Researcher: This site on a calcium-binding protein from an unclassified Catellatospora mixes exposed hydrophobic side chains with acidic and basic ones. A binder has to cover the oily surface while accommodating the charges beside it.

The target, possibly one domain of the protein, is: MVSALQKRKLDLAFAHLDIDGNGQIECDEILALASRLLLSFRHTPASAKGRAALERHERLWDEIARHADADADGAITYHEFHHGMTAAFIRPTGRAVMLRPAVQALIDICDTDGDGLLDLTEFATMHRAFGTSRSDVRVAFAALDADGDGRLSADELTDAAWEFYTSPDPRARGNWFFGELTR

The starting design, a 63-residue minibinder, is: MSDEEYEYLMRILYRVYKMLEPISQRRARSDDDDEDKEFYEELLKFLRKEMREVREEYNEENE

Folding the sequences together gives this model.
Amino acid sequence: MVSALQKRKLDLAFAHLDIDGNGQIECDEILALASRLLLSFRHTPASAKGRAALERHERLWDEIARHADADADGAITYHEFHHGMTAAFIRPTGRAVMLRPAVQALIDICDTDGDGLLDLTEFATMHRAFGTSRSDVRVAFAALDADGDGRLSADELTDAAWEFYTSPDPRARGNWFFGELTR
Amino acid sequence: MSDEEYEYLMRILYRVYKMLEPISQRRARSDDDDEDKEFYEELLKFLRKEMREVREEYNEENE
Repeated sequence: MVSALQKRKLDLAFAHLDIDGNGQIECDEILALASRLLLSFRHTPASAKGRAALERHERLWDEIARHADADADGAITYHEFHHGMTAAFIRPTGRAVMLRPAVQALIDICDTDGDGLLDLTEFATMHRAFGTSRSDVRVAFAALDADGDGRLSADELTDAAWEFYTSPDPRARGNWFFGELTR
Repeated sequence: MSDEEYEYLMRILYRVYKMLEPISQRRARSDDDDEDKEFYEELLKFLRKEMREVREEYNEENE
């Protein structure tokens, strides 16, 4: 069952990916998002790190498309996106197989120290690459940093992403995963 | 790089350009002293540089 809040969350995610506003997204939008993130950290898509990141995001797309019944040209409609995200991320097995690897893919791009953790600066850069409001970033980081140690781990980010997709609670910490939900 | 790699990279980089330009224009019109304006301007500059370098590398290998 999809709550009104969960629907709003998925609508926001789709709108960030549907650049042309035509009601469909393609693998290239996922790759463009990953490339935008790479460039924000001064990595190029042509580099070894960039090629690895693009390959990982192609695998993520393939898995989503498998669940969303995408056609041969790789386009996913709004309704297929909702089904695919639910099938890939919300089911218990999807957390381990899809969500955690997707979170790790983001960390691998953003983690300048190579310690597997994101600090506030890295998190803020990630949000700027997504195009979210700057006023959200400090609040979002504090909400997600469960240990209060000034760093976000893959486990903390996976918990937040899982909560974003599964919780009906408007105050859930995970609601900050992509920044503020208000329009 | 191969023709396939070049077409792949340029297709993706051009799509990133299409994503970023409206964001940068919106932020540039803001009255706020917004460090995000500089961030998006520098990102577009870096992107255009990368697109140029990818094209140059391809042309050198295919001369």

Modeller: All the structures and binding outcomes here are computed, and none is measured in an assay. The binder uses helix 1, including Y8, I12 and V16, to cover the target around L31 and A32. Its helix 2, including F39, L43 and F46, lies against target R128 and L39. Each trial is compared with the working design, the best so far.

Researcher: Would I12N+D34Q disrupt binding to the target?

Modeller: Yes, predicted binding weakens. Binder I12, which packs against target D28 and L31, becomes an asparagine that hydrogen-bonds to target S35 and the L31 backbone. Those bonds may not repay the lost packing. Loop position 34 has no steady contact either way, but its effect cannot be separated.

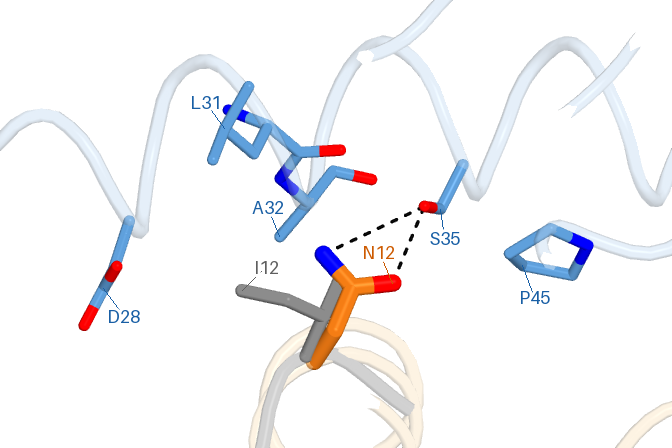
I12N near target D28, L31 and S35, with the old side chain gray, the new one orange and target residues blue. The close-ups each come from a single predicted structure, whose polar contacts are dashed; the text goes by what most predictions agree on, which may be fewer bonds.

Researcher: How would you characterise the impact of I12L+E35K on the bound state?

Modeller: It is predicted to be strongly destabilised, with no reliable pose. Leucine branches differently from the isoleucine covering target L31, and lysine reverses a charge that pairs with target R128. Either could be responsible.

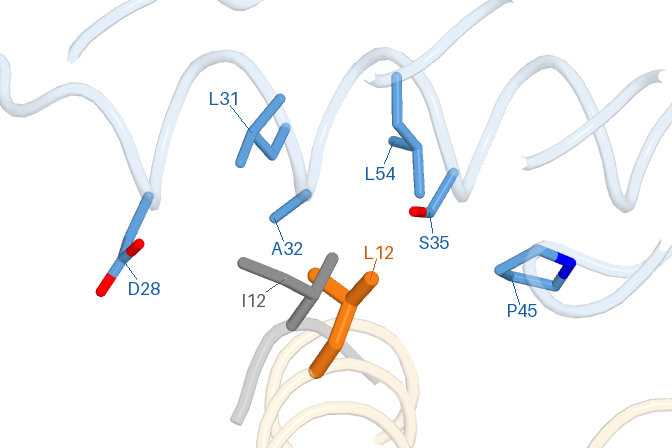
I12L with target D28, L31, A32 and L54.

Researcher: So if I introduce R15H+V16Q, does binding go down?

Modeller: Yes, it drops sharply in the prediction. Binder R15 forms salt bridges with target E26 and E29, whereas the shorter, mostly neutral histidine only grazes that area. Q16 hydrogen-bonds to target R36 and the A32 backbone, but no longer packs on A32 as valine does. Both losses may matter.

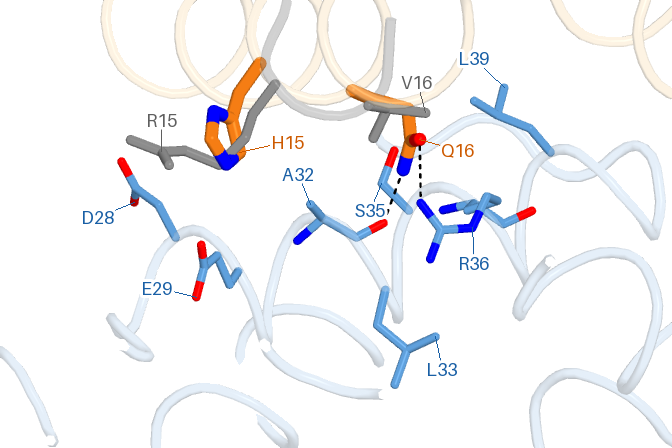
R15H+V16Q with target D28, E29, A32 and R36.

Researcher: Would D36W+F46D disrupt binding?

Modeller: Yes, modelled binding suffers. On helix 2, W36 spreads over target R128 and G131 through R134, but gives up aspartate's salt bridge to R128. Binder F46 rests on target L39, R42 and T44, while D46 holds no lasting contact. The tryptophan's extra surface apparently fails to cover these losses.

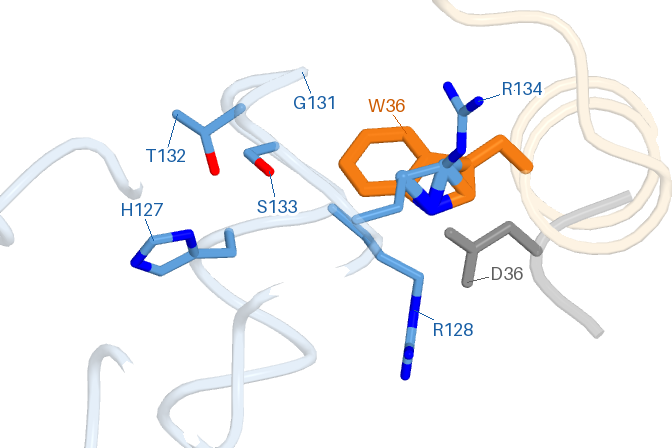
D36W with target R128 and G131 through R134.

Researcher: What is the impact of I12V+D32W on the bound state?

Modeller: It is greatly destabilised in the model. The smaller valine keeps target L31 but loses D28. In the binder's loop, D32 just brushes target R134, and W32 finds no steady partner. These modest changes do not explain so large a drop.

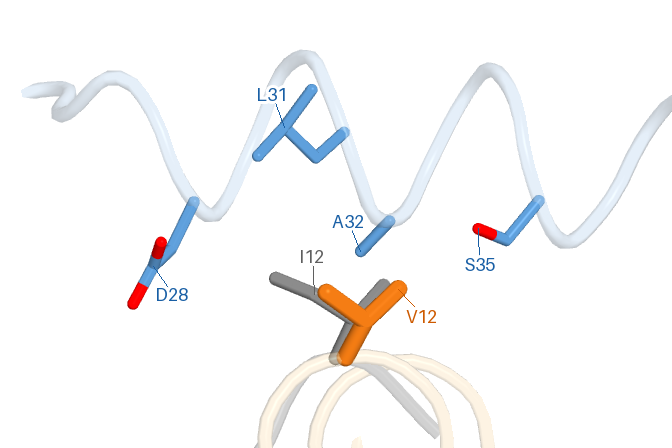
I12V with target D28, L31, A32 and S35.

Researcher: If I introduce V16T+E35L, does binding go down?

Modeller: Yes, it is predicted to drop. Threonine has valine's shape, but its hydroxyl bonds to target S35 and the packing on target A32 disappears. Binder L35 cannot keep glutamate's salt bridge to target R128. Either loss could contribute.

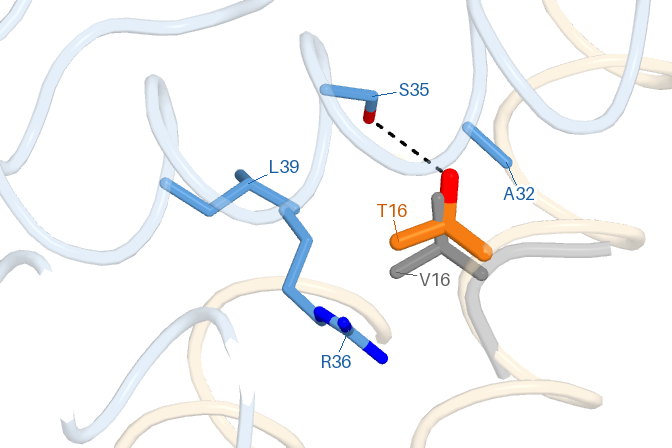
V16T with target A32, S35 and R36.

Researcher: Would Y8H+E50H disrupt binding?

Modeller: Yes, computed binding is weaker, and the pose shifts. Binder H8 keeps tyrosine's hydrogen bond to target E58 but loses its packing on target L31 and L54. Binder position 50 touches target T44 either way. Binder R11 also loses its salt bridge to target D28. The larger ring may help seat helix 1, though this pair cannot establish that.

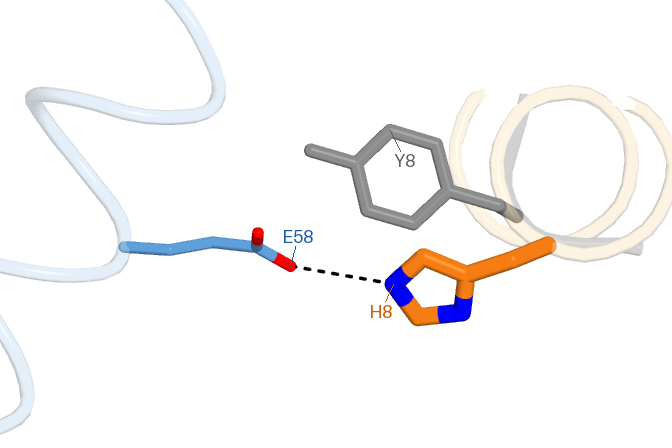
Y8H with target E58, the old binder laid onto the new pose.

Researcher: How does L20F affect the bound state?

Modeller: It is predicted to be destabilised. Binder F20 keeps leucine's contact with target R36 and adds target A129, but binder R15 loses its salt bridge to target E26. The bulkier ring may nudge the helix out of its preferred fit.

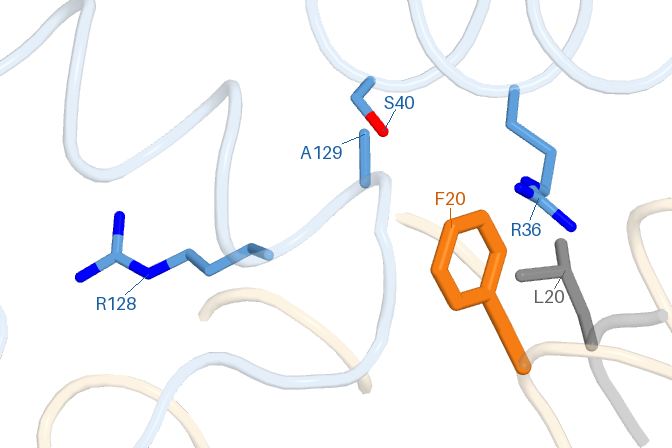
L20F with target R36 and A129.

Researcher: So with M19K, does binding go down?

Modeller: No, it holds about steady in the prediction. Binder M19 packs on target I19, A32 and R36, while lysine forms salt bridges with target D20, E26 and E29. The pose shifts, and binder Y8 leaves target L31 and L54. Gains and losses seem to cancel, so the starting sequence remains the working design.

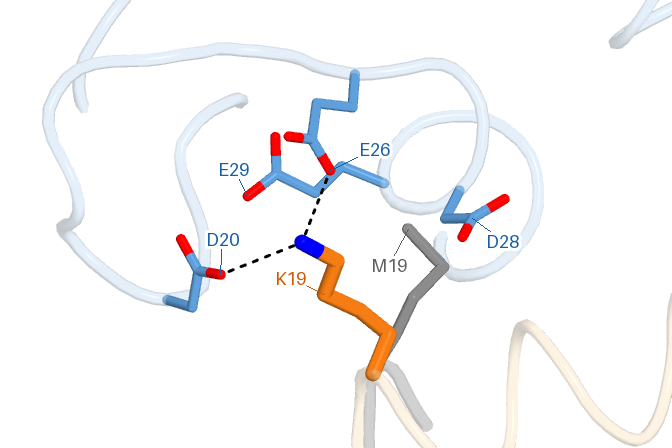
M19K with target D20, E26, D28 and E29, the old binder laid onto the new pose.

Researcher: Would L20N+E42R disrupt binding?

Modeller: Yes, predicted binding falls. Binder N20 hydrogen-bonds to target R36 instead of packing against it, and an arginine's long hydrocarbon stem may suit leucine better. On helix 2, glutamate 42 only skims target R42, and its replacement makes no steady contact. The two effects cannot be separated.

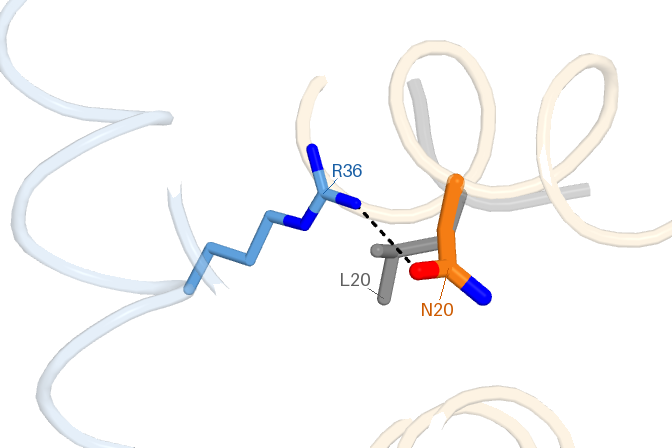
L20N with target R36.

Researcher: How would you characterise the impact of L43R?

Modeller: The modelled bound state is severely destabilised, and no dependable pose emerges. Binder L43 lies against target L39. Arginine probably pays heavily for bringing a charge onto that hydrophobic spot, close to target R36 and R42.

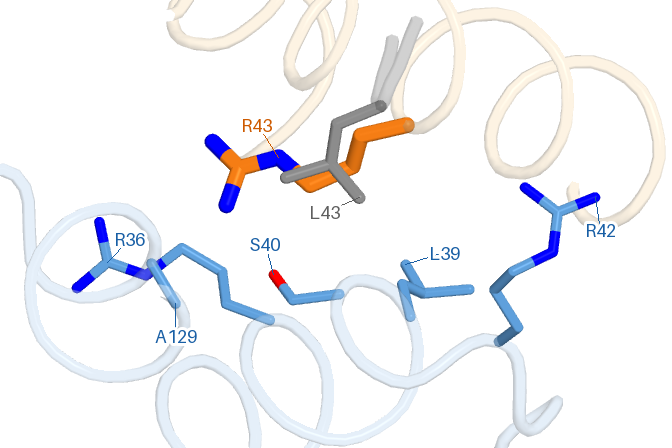
L43R with target R36, L39, S40 and R42.

Researcher: If I introduce L9Y, does binding go down?

Modeller: No, it is predicted to go up. Tyrosine keeps leucine's contacts with target P45 and A46 and extends to target R51 and L54. That broader coverage near the start of helix 1 plausibly outweighs binder I12 losing target D28. L9Y joins the working design.

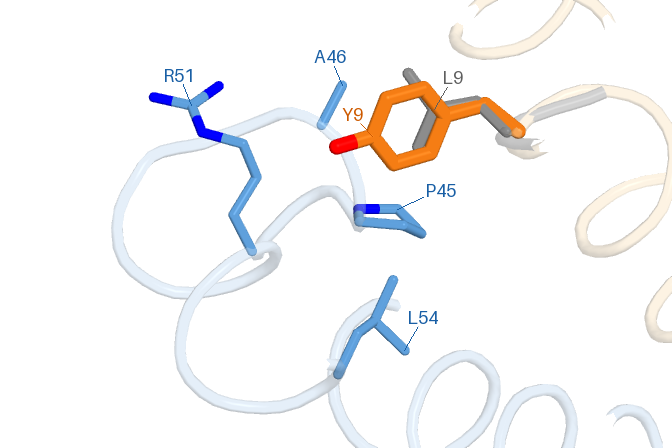
L9Y with target P45, A46, R51 and L54.

Researcher: Would R15K+V16A disrupt binding?

Modeller: No, predicted binding looks essentially undisturbed. Binder K15 still packs on target D28, E29 and A32, but lacks the salt bridges arginine now makes with target D20, E26 and E29. Binder A16 retains valine's contacts with target A32 and R36. Preserved packing may be enough here. Neither mutation is carried forward.

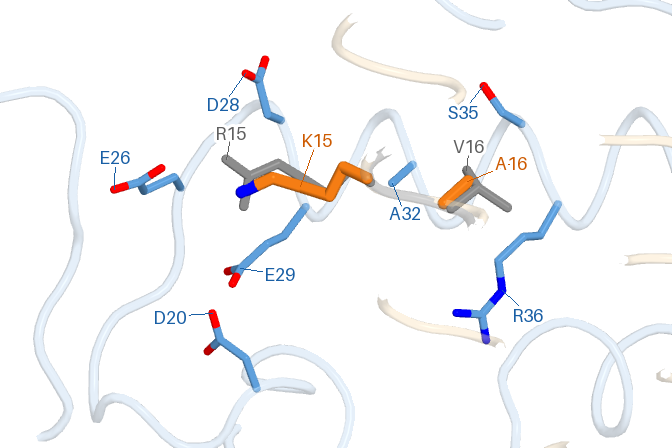
R15K+V16A with target D20, E26, D28, E29, A32 and R36.

Researcher: What does F39Y do to the bound state?

Modeller: It destabilises it in the prediction. Binder F39 packs on target S40 and R128. Tyrosine keeps R128 but hydrogen-bonds to S40 instead of packing on it. That bond may not cover the cost of taking a hydroxyl out of water.

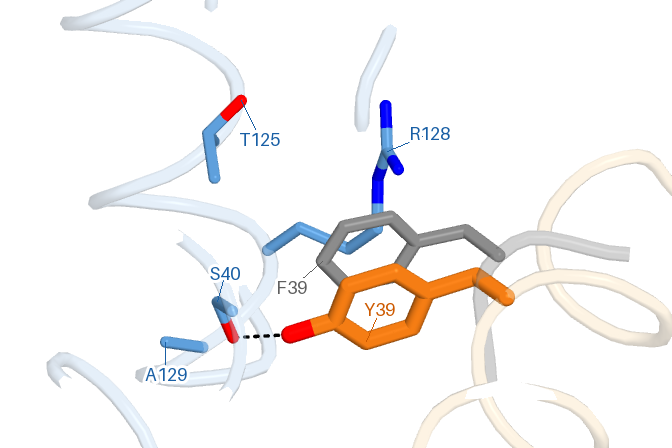
F39Y with target S40, T125 and R128.

Researcher: So with L13M, does binding go down?

Modeller: Yes, computed binding drops. Both side chains touch target P45, so the direct contact does not explain it. Elsewhere, binder Y8 loses target L54 and binder D33 loses a salt bridge to target R134. Flexible methionine may hold the helix less precisely.

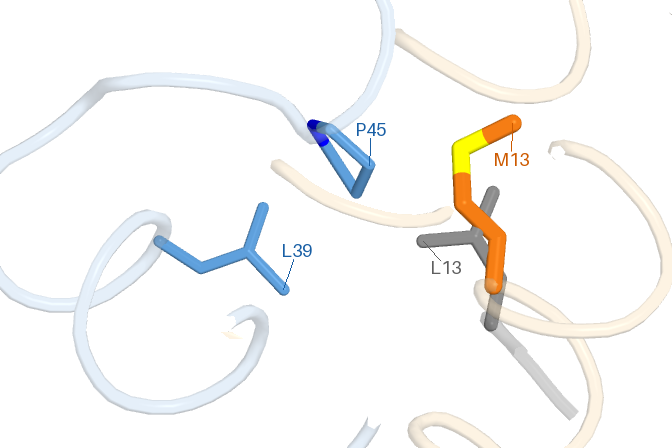
L13M with target L39 and P45.

Researcher: Would M19K+L43Q disrupt binding?

Modeller: Yes, it is predicted to be badly disrupted. Binder K19 keeps target I19 but loses target R36, and forms no salt bridges this time. Binder Q43 trades packing on target L39 for hydrogen bonds to target S40 and the R36 backbone. The L43R result makes the missing leucine the likelier cause, without proving it.

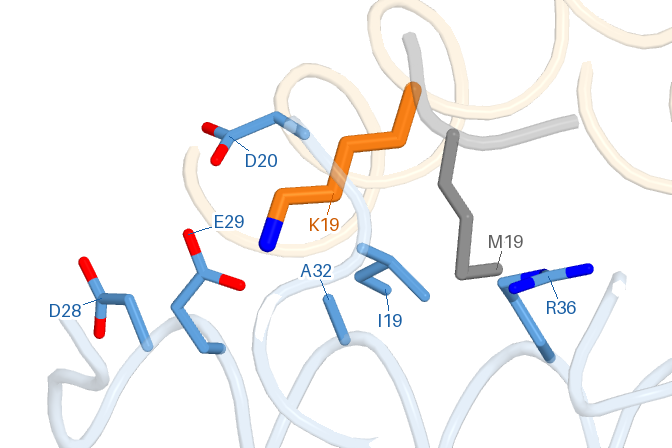
M19K with target I19, D20, E29 and R36.

Researcher: How would you characterise the impact of R15K+M19K?

Modeller: The predicted bound state is greatly stabilised, and both mutations join the working design. Binder K15 keeps arginine's salt bridges to target D20 and E29, gives up target E26, and gains packing on target I19. Binder K19 retains methionine's packing on target I19 and R36 and adds hydrogen bonds to the side chain and backbone of target H16, despite the like charge of R36 nearby. Neither lysine brings a gain in its earlier settings, so they may work together, perhaps depending on binder Y9.

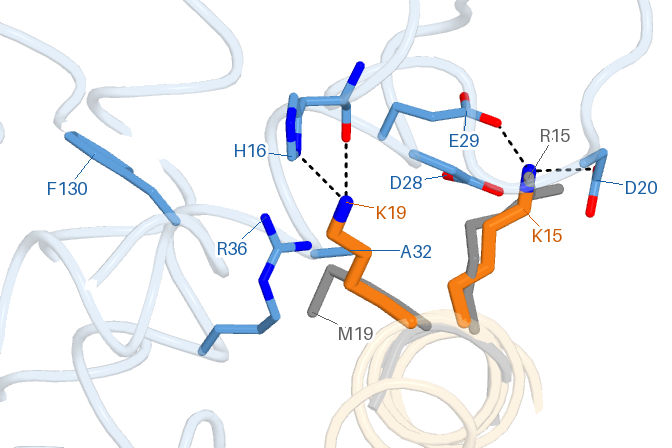
R15K+M19K with target H16, D20, D28, E29 and R36.

Researcher: Which design is best overall?

Modeller: The one carrying L9Y+R15K+M19K. It is predicted to bind far better than the start, with a confidently modelled interface.

Its sequence is: MSDEEYEYYMRILYKVYKKLEPISQRRARSDDDDEDKEFYEELLKFLRKEMREVREEYNEENE

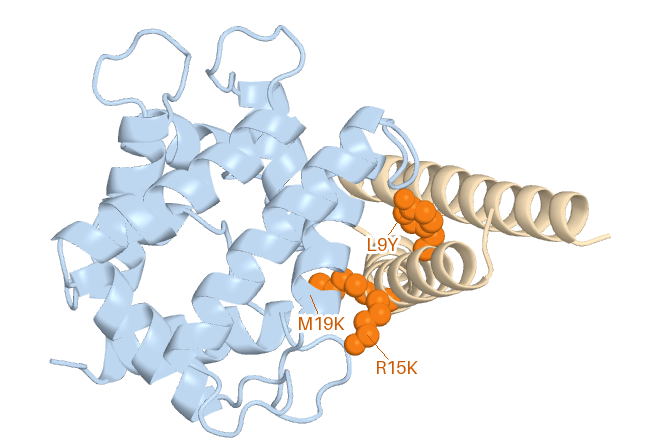
The final complex, with the target pale blue, the binder pale orange and the side chains that differ from the start as orange spheres.

Researcher: What does this target want from a binder?

Modeller: On helix 1, the predictions favor tyrosine at 9 over target P45 and A46, and leucines at 13 and 20 against target P45 and R36. They also support tyrosine at 8 and isoleucine at 12 on target L31, and a small nonpolar residue at 16 on target A32, though those positions change only in paired mutations. Lysines at 15 and 19 are favored together, pairing charge with target D20 and E29 and hydrogen-bonding to target H16.

On helix 2, they favor leucine at 43 against target L39 and phenylalanine at 39 against target R128. With less certainty, they favor phenylalanine at 46 on target L39 and acids at 35 and 36 near target R128.

They argue against a charged or polar residue at 43, extra bulk at 20, and giving up hydrophobic packing just to gain a hydrogen bond.